User: The target is bacterial uroporphyrinogen-III synthase: MTTNPADLIKPPVVVPRDDPHDKFVTTLKQAGYGVIHTALTRTVKLPQAEELTDPDLWQADWLVVTSKTTVGLLPNPLPNPHIKVAAVGAATSAALQARGIDVDFVPADHSGTGLVAEWPGGAASILLPTSQLAADTVPHGLTKIGCTVNRREVYTTAAVEKLPEVIAQSWPSVGIVVVTASSVGRALVELVEPLGWRRQKLVSLGEPTARTLEKLGHPAHAVASSPTPEAVLEAVESLVA

The starting design is a 71-residue minibinder: DPPLGWYRVRLDYDPDDPDAAIADYKRRMLDYFARNFPGEEVYYFFDLDGDRLYAYIAAEPSNPKVLAFLN

Predicted starting complex, target first:
């Protein structure tokens, strides 16, 4: 032991994600915080996801995929292995390629807006499996171009069914929660309602999440200047001092 | 009530069964705190960080009964 076997440490920070290589977690741990790393939201498969096994849907000219989560819900193998595939960005494209699905188009700026602006397919029929919570940018933009968009809401994001025990066992003494998305803020407020609020402080990853927290009656105590591990650490440090 | 501090303790464990070490430490901790701090709830969590297993316990800083358990 280079120190006393038990160290008095900085207050623990909740990082409500389950990414095993989460740089927010490693950055906070390196700065001397205990970190509670567990998700407060879950992907909920919706009934329309089962419609993706219908080969008639796959007669479309294009499959347009706007999230990595959707890739995991696609049939394996695809009912039409020759369908043209557009991905909104690099992460979605990589997930498709890892399943052996060739990607025909990725917009340069890796956005739904860019997908519409750079659309190479003209007036085409589109299969568009999305989150229920997804913005209408892609379906509205492609429709305006002249596409026939067949959108299927194949999943949503909801609070986990039960507050994780790791949080429940420590909640009254938790100091800080990093709220990484509006859906996470809603889940947090819902899940901790039975326990109540004490001295917990909230760091919002950005302004949209901060607005959601304000509307929920739990304004963020700090807003990270950018969605980076360094900016989050700075925001956390501002609340501990 | 004043804010508690947080202690971190590194636990020895069998790499093939870290849950056994967690269960044993949790049992000893809860028994000890029930005897020495009756009626007080214990706040804690465990974290397996790579190959290092940690227990985190909320307790009054520098309390001799707490330090006696931790050491």
């Amino acid at each position: 032991m280079t120190t006393n076997p038990a160290d008095l440490i900085k207050p623990p920070v909740v990082v409500p994600r389950d990414d095993p290589h989460d740089k927010f977690v490693t950055t906070l741990k390196q700065a001397g915080y205990g970190v509670i790393h567990t998700a407060l939201t879950r992907t909920v498969k919706l009934p329309q996801a089962e419609e993706l096994t219908d080969p008639d849907l796959w007669q479309a000219d294009w499959l347009v995929v706007t999230s990595k989560t959707t890739v995991g819900l696609l049939p394996n193998p695809l009912p039409n292995p020759h369908i043209k595939v557009a991905a909104v960005g690099a992460a979605t494209s990589a997930a498709l390629q890892a399943r052996g699905i060739d990607v025909d188009f990725v917009p340069a700026d890796h956005s739904g807006t860019g997908l519409v602006a750079e659309w190479p397919g003209g007036a085409a029929s589109i299969l568009l499996p999305t989150s229920q919570l997804a913005a209408d940018t892609v379906p509205h933009g492609l429709t305006k171009i002249g596409c026939t968009v067949n959108r299927r809401e194949v999943y949503t994001t909801a609070a986990v069914e039960k507050l994780p025990e790791v949080i429940a066992q420590s909640w009254p003494s938790v100091g800080i929660v990093v709220v990484t998305a509006s859906s996470v803020g809603r889940a947090l407020v819902e899940l901790v309602e039975p326990l109540g609020w004490r001295r917990q402080k909230l760091v919002s990853l950005g302004e949209p999440t901060a607005r959601t927290l304000e509307k929920l009656g739990h304004p963020a105590h700090a807003v990270a200047s950018s969605p980076t591990p360094e900016a989050v650490l700075e925001a956390v440090e501002s609340l501990v001092a | 009530d004043p804010p508690l501090g947080w202690y971190r303790v590194r636990l020895d464990y069998d790499p093939d069964d870290p849950d056994a070490a967690i269960a044993d430490y949790k049992r000893r901790m809860l028994d000890y705190f029930a005897r020495n701090f009756p009626g007080e709830e214990v706040y804690y969590f465990f974290d397996l960080d790579g190959d290092r297993l940690y227990a985190y316990i909320a307790a009054e800083p520098s309390n001799p009964k707490v330090l006696a358990f931790l050491n």

Where does it sit?

Reply: The binder's first strand pairs with the target's N-terminal loop at Asp7 and Ile9. Its second strand lies across a surface that includes the target's Pro12, Ile36 and Val166 to Ser173, with salt bridges to Lys29. All structures and outcomes here are model predictions, untested by experiment.

User: What does Val42Ile do in the binder?

Reply: It is predicted to be tolerated, with no real change. Either side chain only grazes the target's Gln169 from this loop, so the starting design remains the current lead.

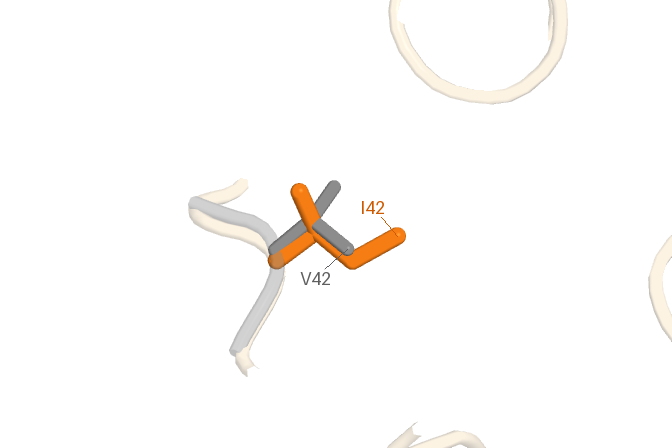
Val42Ile, with no target residue near enough to draw; close-ups show old side chains in gray, new ones in orange and target residues in blue. In every panel, a dashed line is a polar contact in that particular model; the text counts only contacts that most of the models share.

User: And Leu70Phe, in the second helix?

Reply: This mutant scores above the start and becomes the current lead. Both residues rest against the target's Ala6, which the broader ring may cover better. The binder's Asp12 also gains a hydrogen bond to the target's Asn4.

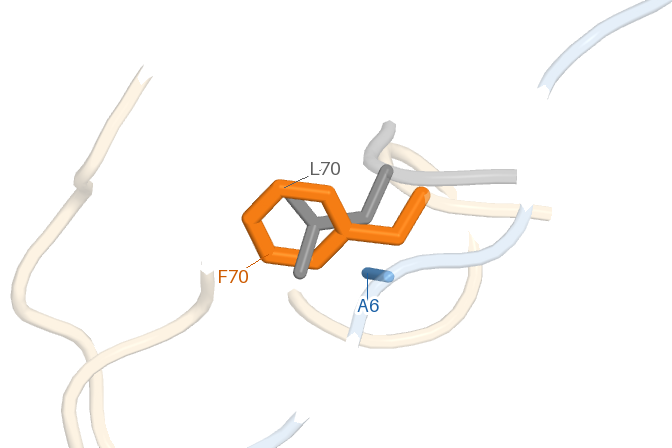
Leu70Phe beside the target's Ala6.

User: What about Tyr44Ile, Asp47Glu and Ala58Ser together?

Reply: They are predicted to be damaging, and the pose shifts. Tyr44 packed against and hydrogen-bonded to the target's Gln169, whereas Ile44 makes a backbone hydrogen bond to Ser173. Glu47 keeps the salt bridge to the target's Lys29, and Ser58 loses a faint touch on Ser173. No single substitution can be blamed.

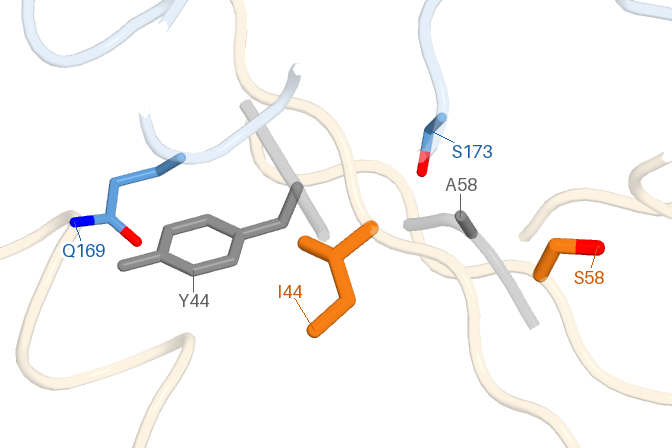
Tyr44Ile and Ala58Ser with the target's Gln169 and Ser173.

User: How does Phe45Tyr fare?

Reply: It scores below the current lead. On the second strand, Phe45 fits against the target's Pro12, Gly34, Val35, Ile36 and Val166. Tyrosine loses Gly34 and Val35, and contacts elsewhere rearrange. Its hydroxyl probably suits this largely nonpolar patch poorly.

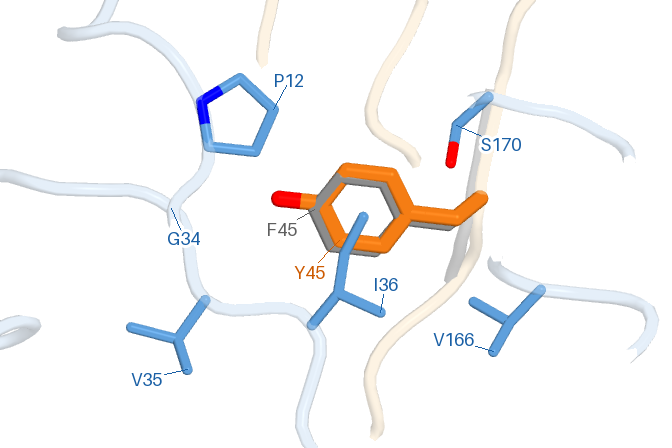
Phe45Tyr among the target's Pro12, Gly34, Val35, Ile36 and Val166.

User: And Leu11Val with Tyr56His?

Reply: The pair is predicted to be advantageous and is carried forward. Loop position 11 still just brushes the target's Asn4, while His56, on the third strand, largely gives up tyrosine's packing on Ile9 and Gly34. The binder's Trp6 trades the target's Ile9 for Pro11, Val9 reaches Asn4, and Tyr44 gains a backbone hydrogen bond with Gln169. The benefit may therefore be indirect.

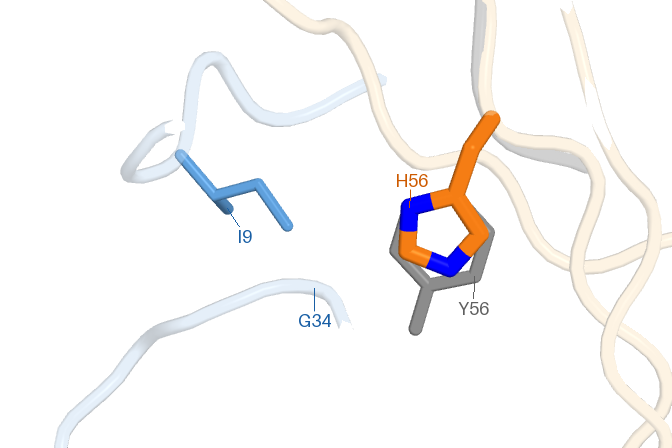
Tyr56His near the target's Ile9 and Gly34.

User: What happens with Asp12Pro, Tyr43Met and Phe45Leu?

Reply: The mutant scores far below the current lead and has no reliable placement. Asp12 hydrogen-bonded to the target's Asn4, Tyr43 lay against Ser170, Pro172 and Ser173, and Phe45 filled the nonpolar patch. Losing the carboxylate or either ring could be responsible.

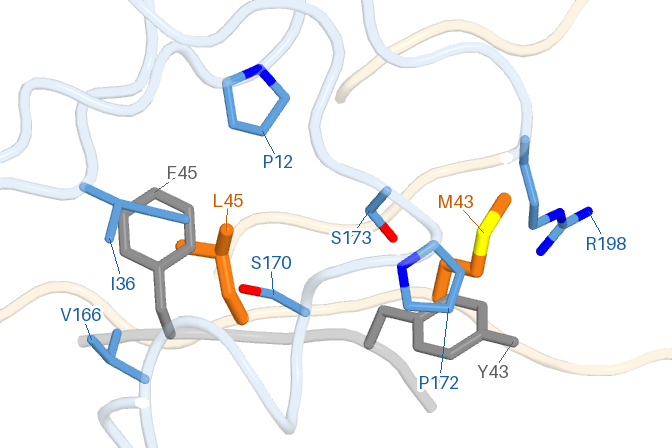
Phe45Leu and Tyr43Met with the target's Pro12, Ile36, Val166, Ser170, Pro172 and Ser173.

User: What about Arg8Tyr plus Tyr44Glu?

Reply: This is predicted to be severely damaging, leaving the binding geometry uncertain. Arg8, on the first strand, formed a salt bridge with the target's Asp7, which tyrosine cannot do. Glutamate removes the ring that lay against the target's Gln169.

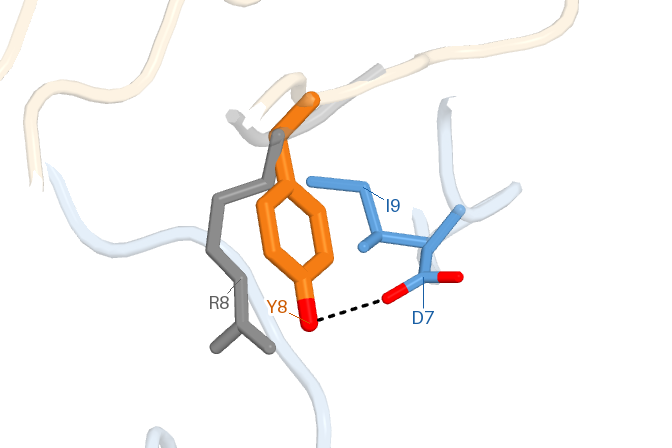
Arg8Tyr beside the target's Asp7 and Ile9.

User: And Asp12Gln with Asp47Glu?

Reply: Together they score far below the current lead. Gln12 loses the hydrogen bond to the target's Asn4. Glu47 still pairs with the target's Lys29, but the binder's Asp49 stops packing against that lysine. Side-chain length may matter at either position, though these changes hardly explain so large a drop.

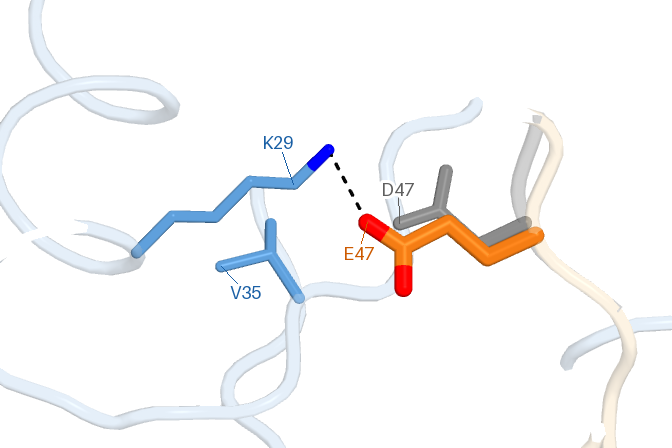
Asp47Glu with the target's Lys29 and Val35.

User: How about Val9Trp and Asp49Asn?

Reply: Heavy damage is predicted, and no dependable pose emerges. Val9 nestled against the target's Asn4 and Ala6, where tryptophan may be too bulky. Asparagine also removes the charge behind Asp49's salt bridge to the target's Lys29.

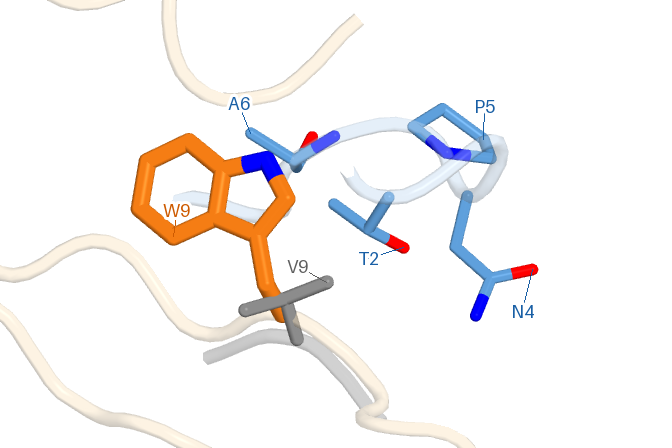
Val9Trp near the target's Asn4, Pro5 and Ala6.

User: What does Tyr7Val do?

Reply: It scores below the current lead. Tyr7 spans the target's Ala6 and Leu8, but valine reaches only Ala6, suggesting that this strand position needs a larger side chain. The binder's Trp6 also loses a hydrogen bond to the target's Ser173, while regaining Ile9.

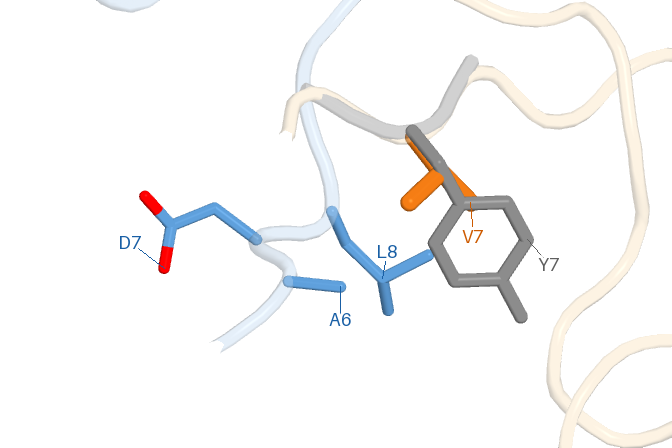
Tyr7Val alongside the target's Ala6, Asp7 and Leu8.

User: And Tyr7Pro with Arg10Glu?

Reply: The combination is predicted to be highly damaging, with no trustworthy pose. Proline removes the ring covering the target's Ala6 and Leu8 and could distort the strand. Glutamate reverses the charge of Arg10, which packed on the target's Asn4 and bonded to it through the backbone.

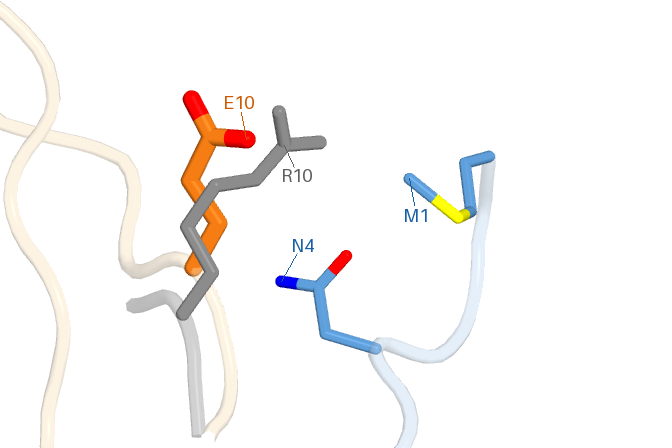
Arg10Glu, overlaid on the earlier design's pose, near the target's Met1 and Asn4.

User: What about Asn71Gln, at the C-terminus?

Reply: It is predicted to be tolerated, and the current lead stays. Asparagine only skims the target's Thr3 and glutamine makes no lasting contact, so little is at stake.

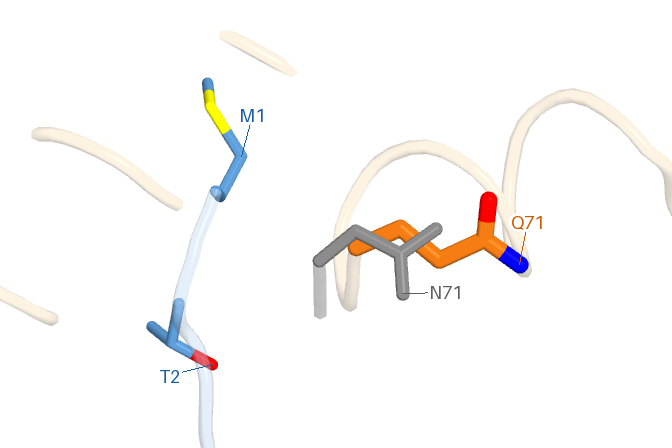
Asn71Gln near the target's Met1 and Thr2.

User: How do Pro3Glu and Arg8Tyr fare together?

Reply: They score below the current lead. Neither residue at loop position 3 holds on to the target. Tyr8 keeps the backbone pairing with the target's Asp7 and the packing on Ile9, but loses the salt bridge, a plausible cause. Since a pose survives here, the earlier collapse probably involved Tyr44Glu.

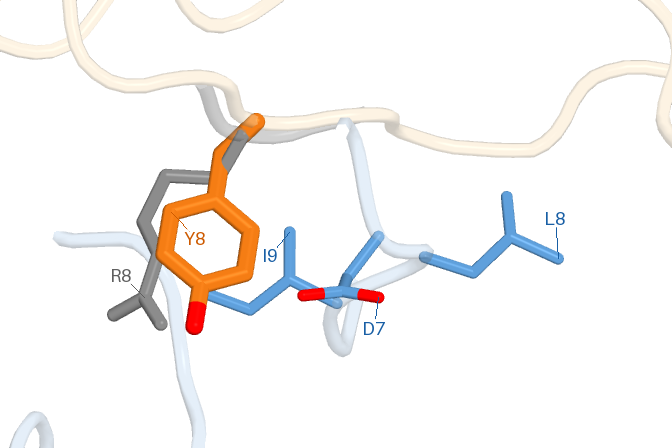
Arg8Tyr with the target's Asp7, Leu8 and Ile9.

User: And Asp1Asn?

Reply: The mutant scores about level with the current lead and is not kept. Both residues only graze the target's Arg199, so the charge seems to contribute little in this design.

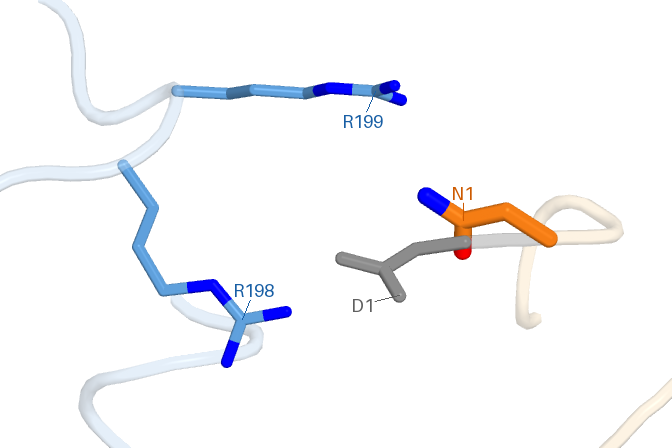
Asp1Asn near the target's Arg198 and Arg199.

User: What about Tyr7Phe, Val9Tyr and Phe45Leu?

Reply: They are predicted to be very damaging, and the binder cannot be placed with confidence. Phenylalanine preserves a ring at position 7, but Tyr9 may crowd the target's Asn4 and Ala6, and Leu45 may underfill the nonpolar patch. These effects cannot be separated.

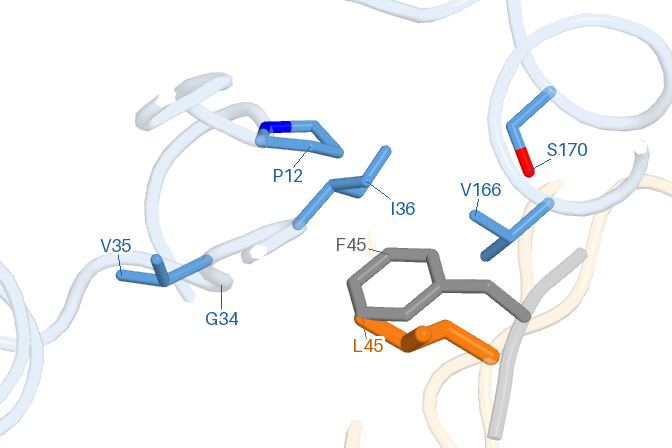
Phe45Leu among the target's Pro12, Gly34, Val35, Ile36 and Val166.

User: And Trp6Phe, Ser62Gly and Asn71Gln?

Reply: This mutant scores above the current lead and replaces it. Phe6 gives up tryptophan's hydrogen bonds to the target's Ser173 and its contact with Ser170, but adds packing on Ile9 and Lys10 while keeping Pro11 and Pro12. The binder's Pro2 gains a backbone hydrogen bond to the target's Arg199, and Leu4 settles against Ser173 and Arg199. Gly62, like serine, has no stable contact, and Gln71 just brushes the target's Thr3. The smaller ring may let the binder's N-terminus draw closer, but it was not tried alone.

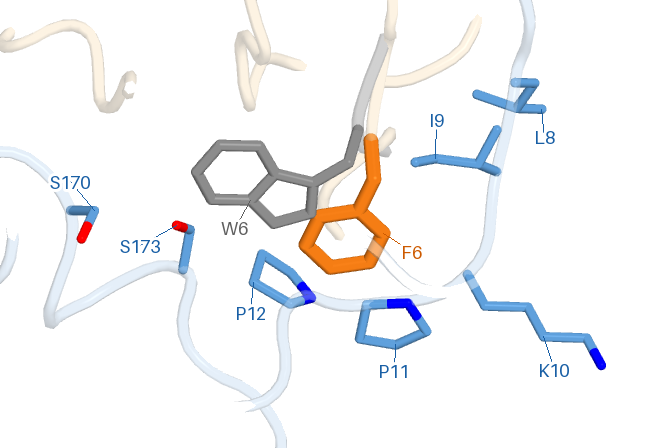
Trp6Phe with the target's Ile9, Lys10, Pro11, Pro12 and Ser173.

User: What does Arg10Asn do?

Reply: It is predicted to be strongly damaging. Asn10 still touches the target's Asn4 but loses arginine's hydrogen bonds to it, including the backbone one. The binder's Pro2 and Leu4 also let go of the target's Arg199, suggesting that the long arginine helps steady the whole strand.

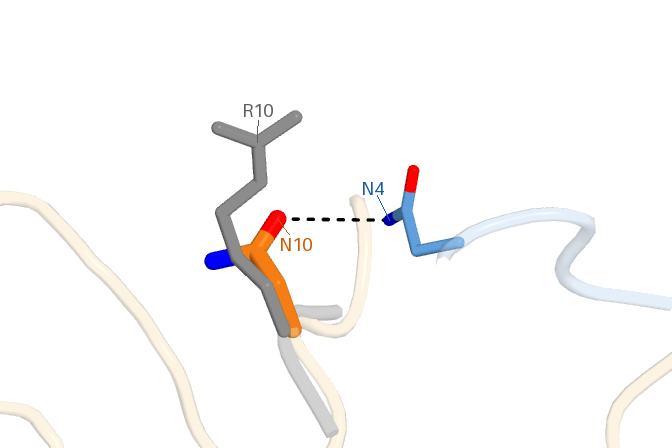
Arg10Asn beside the target's Asn4.

User: Which design is best overall, and what does this target want?

Reply: The best carries Trp6Phe, Leu11Val, Tyr56His, Ser62Gly, Leu70Phe and Asn71Gln. It scores far above the start, with a confidently predicted interface: DPPLGFYRVRVDYDPDDPDAAIADYKRRMLDYFARNFPGEEVYYFFDLDGDRLYAHIAAEPGNPKVLAFFQ

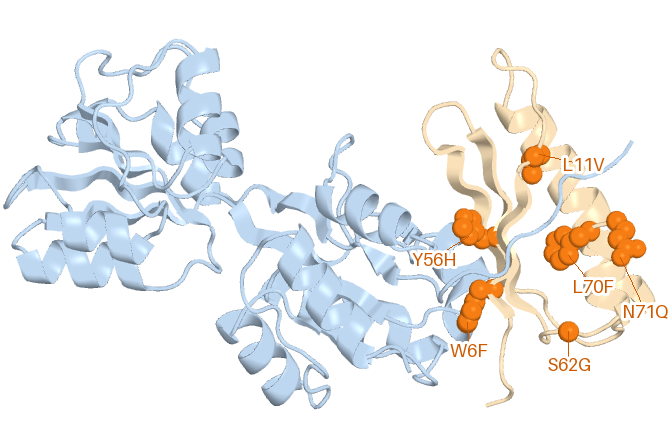
The final complex, with the target pale blue, the binder pale orange and side chains that differ from the start as orange spheres.

The predictions favor a binder strand paired with the target's N-terminal loop: Phe6 against the target's Ile9 to Pro12, Tyr7 over Leu8, Arg8 opposite Asp7, a compact Val9 by Ala6, and Arg10 and Asp12 hydrogen-bonding to Asn4. The binder's Phe70 also covers Ala6. On the second strand, they favor Phe45 in the nonpolar patch, Tyr43 and Tyr44 against the target's Pro172 and Gln169, and Asp47 and Asp49 beside Lys29.

Single substitutions argue against a hydroxyl on the ring at binder position 45, a small side chain at 7 and a short one at 10. Less certainly, combined mutants argue against bulk at 9, losing the charge at 8 or 49, lengthening 12 or 47, and removing the second strand's rings. Positions 1, 42 and 71 tolerate the conservative changes tried.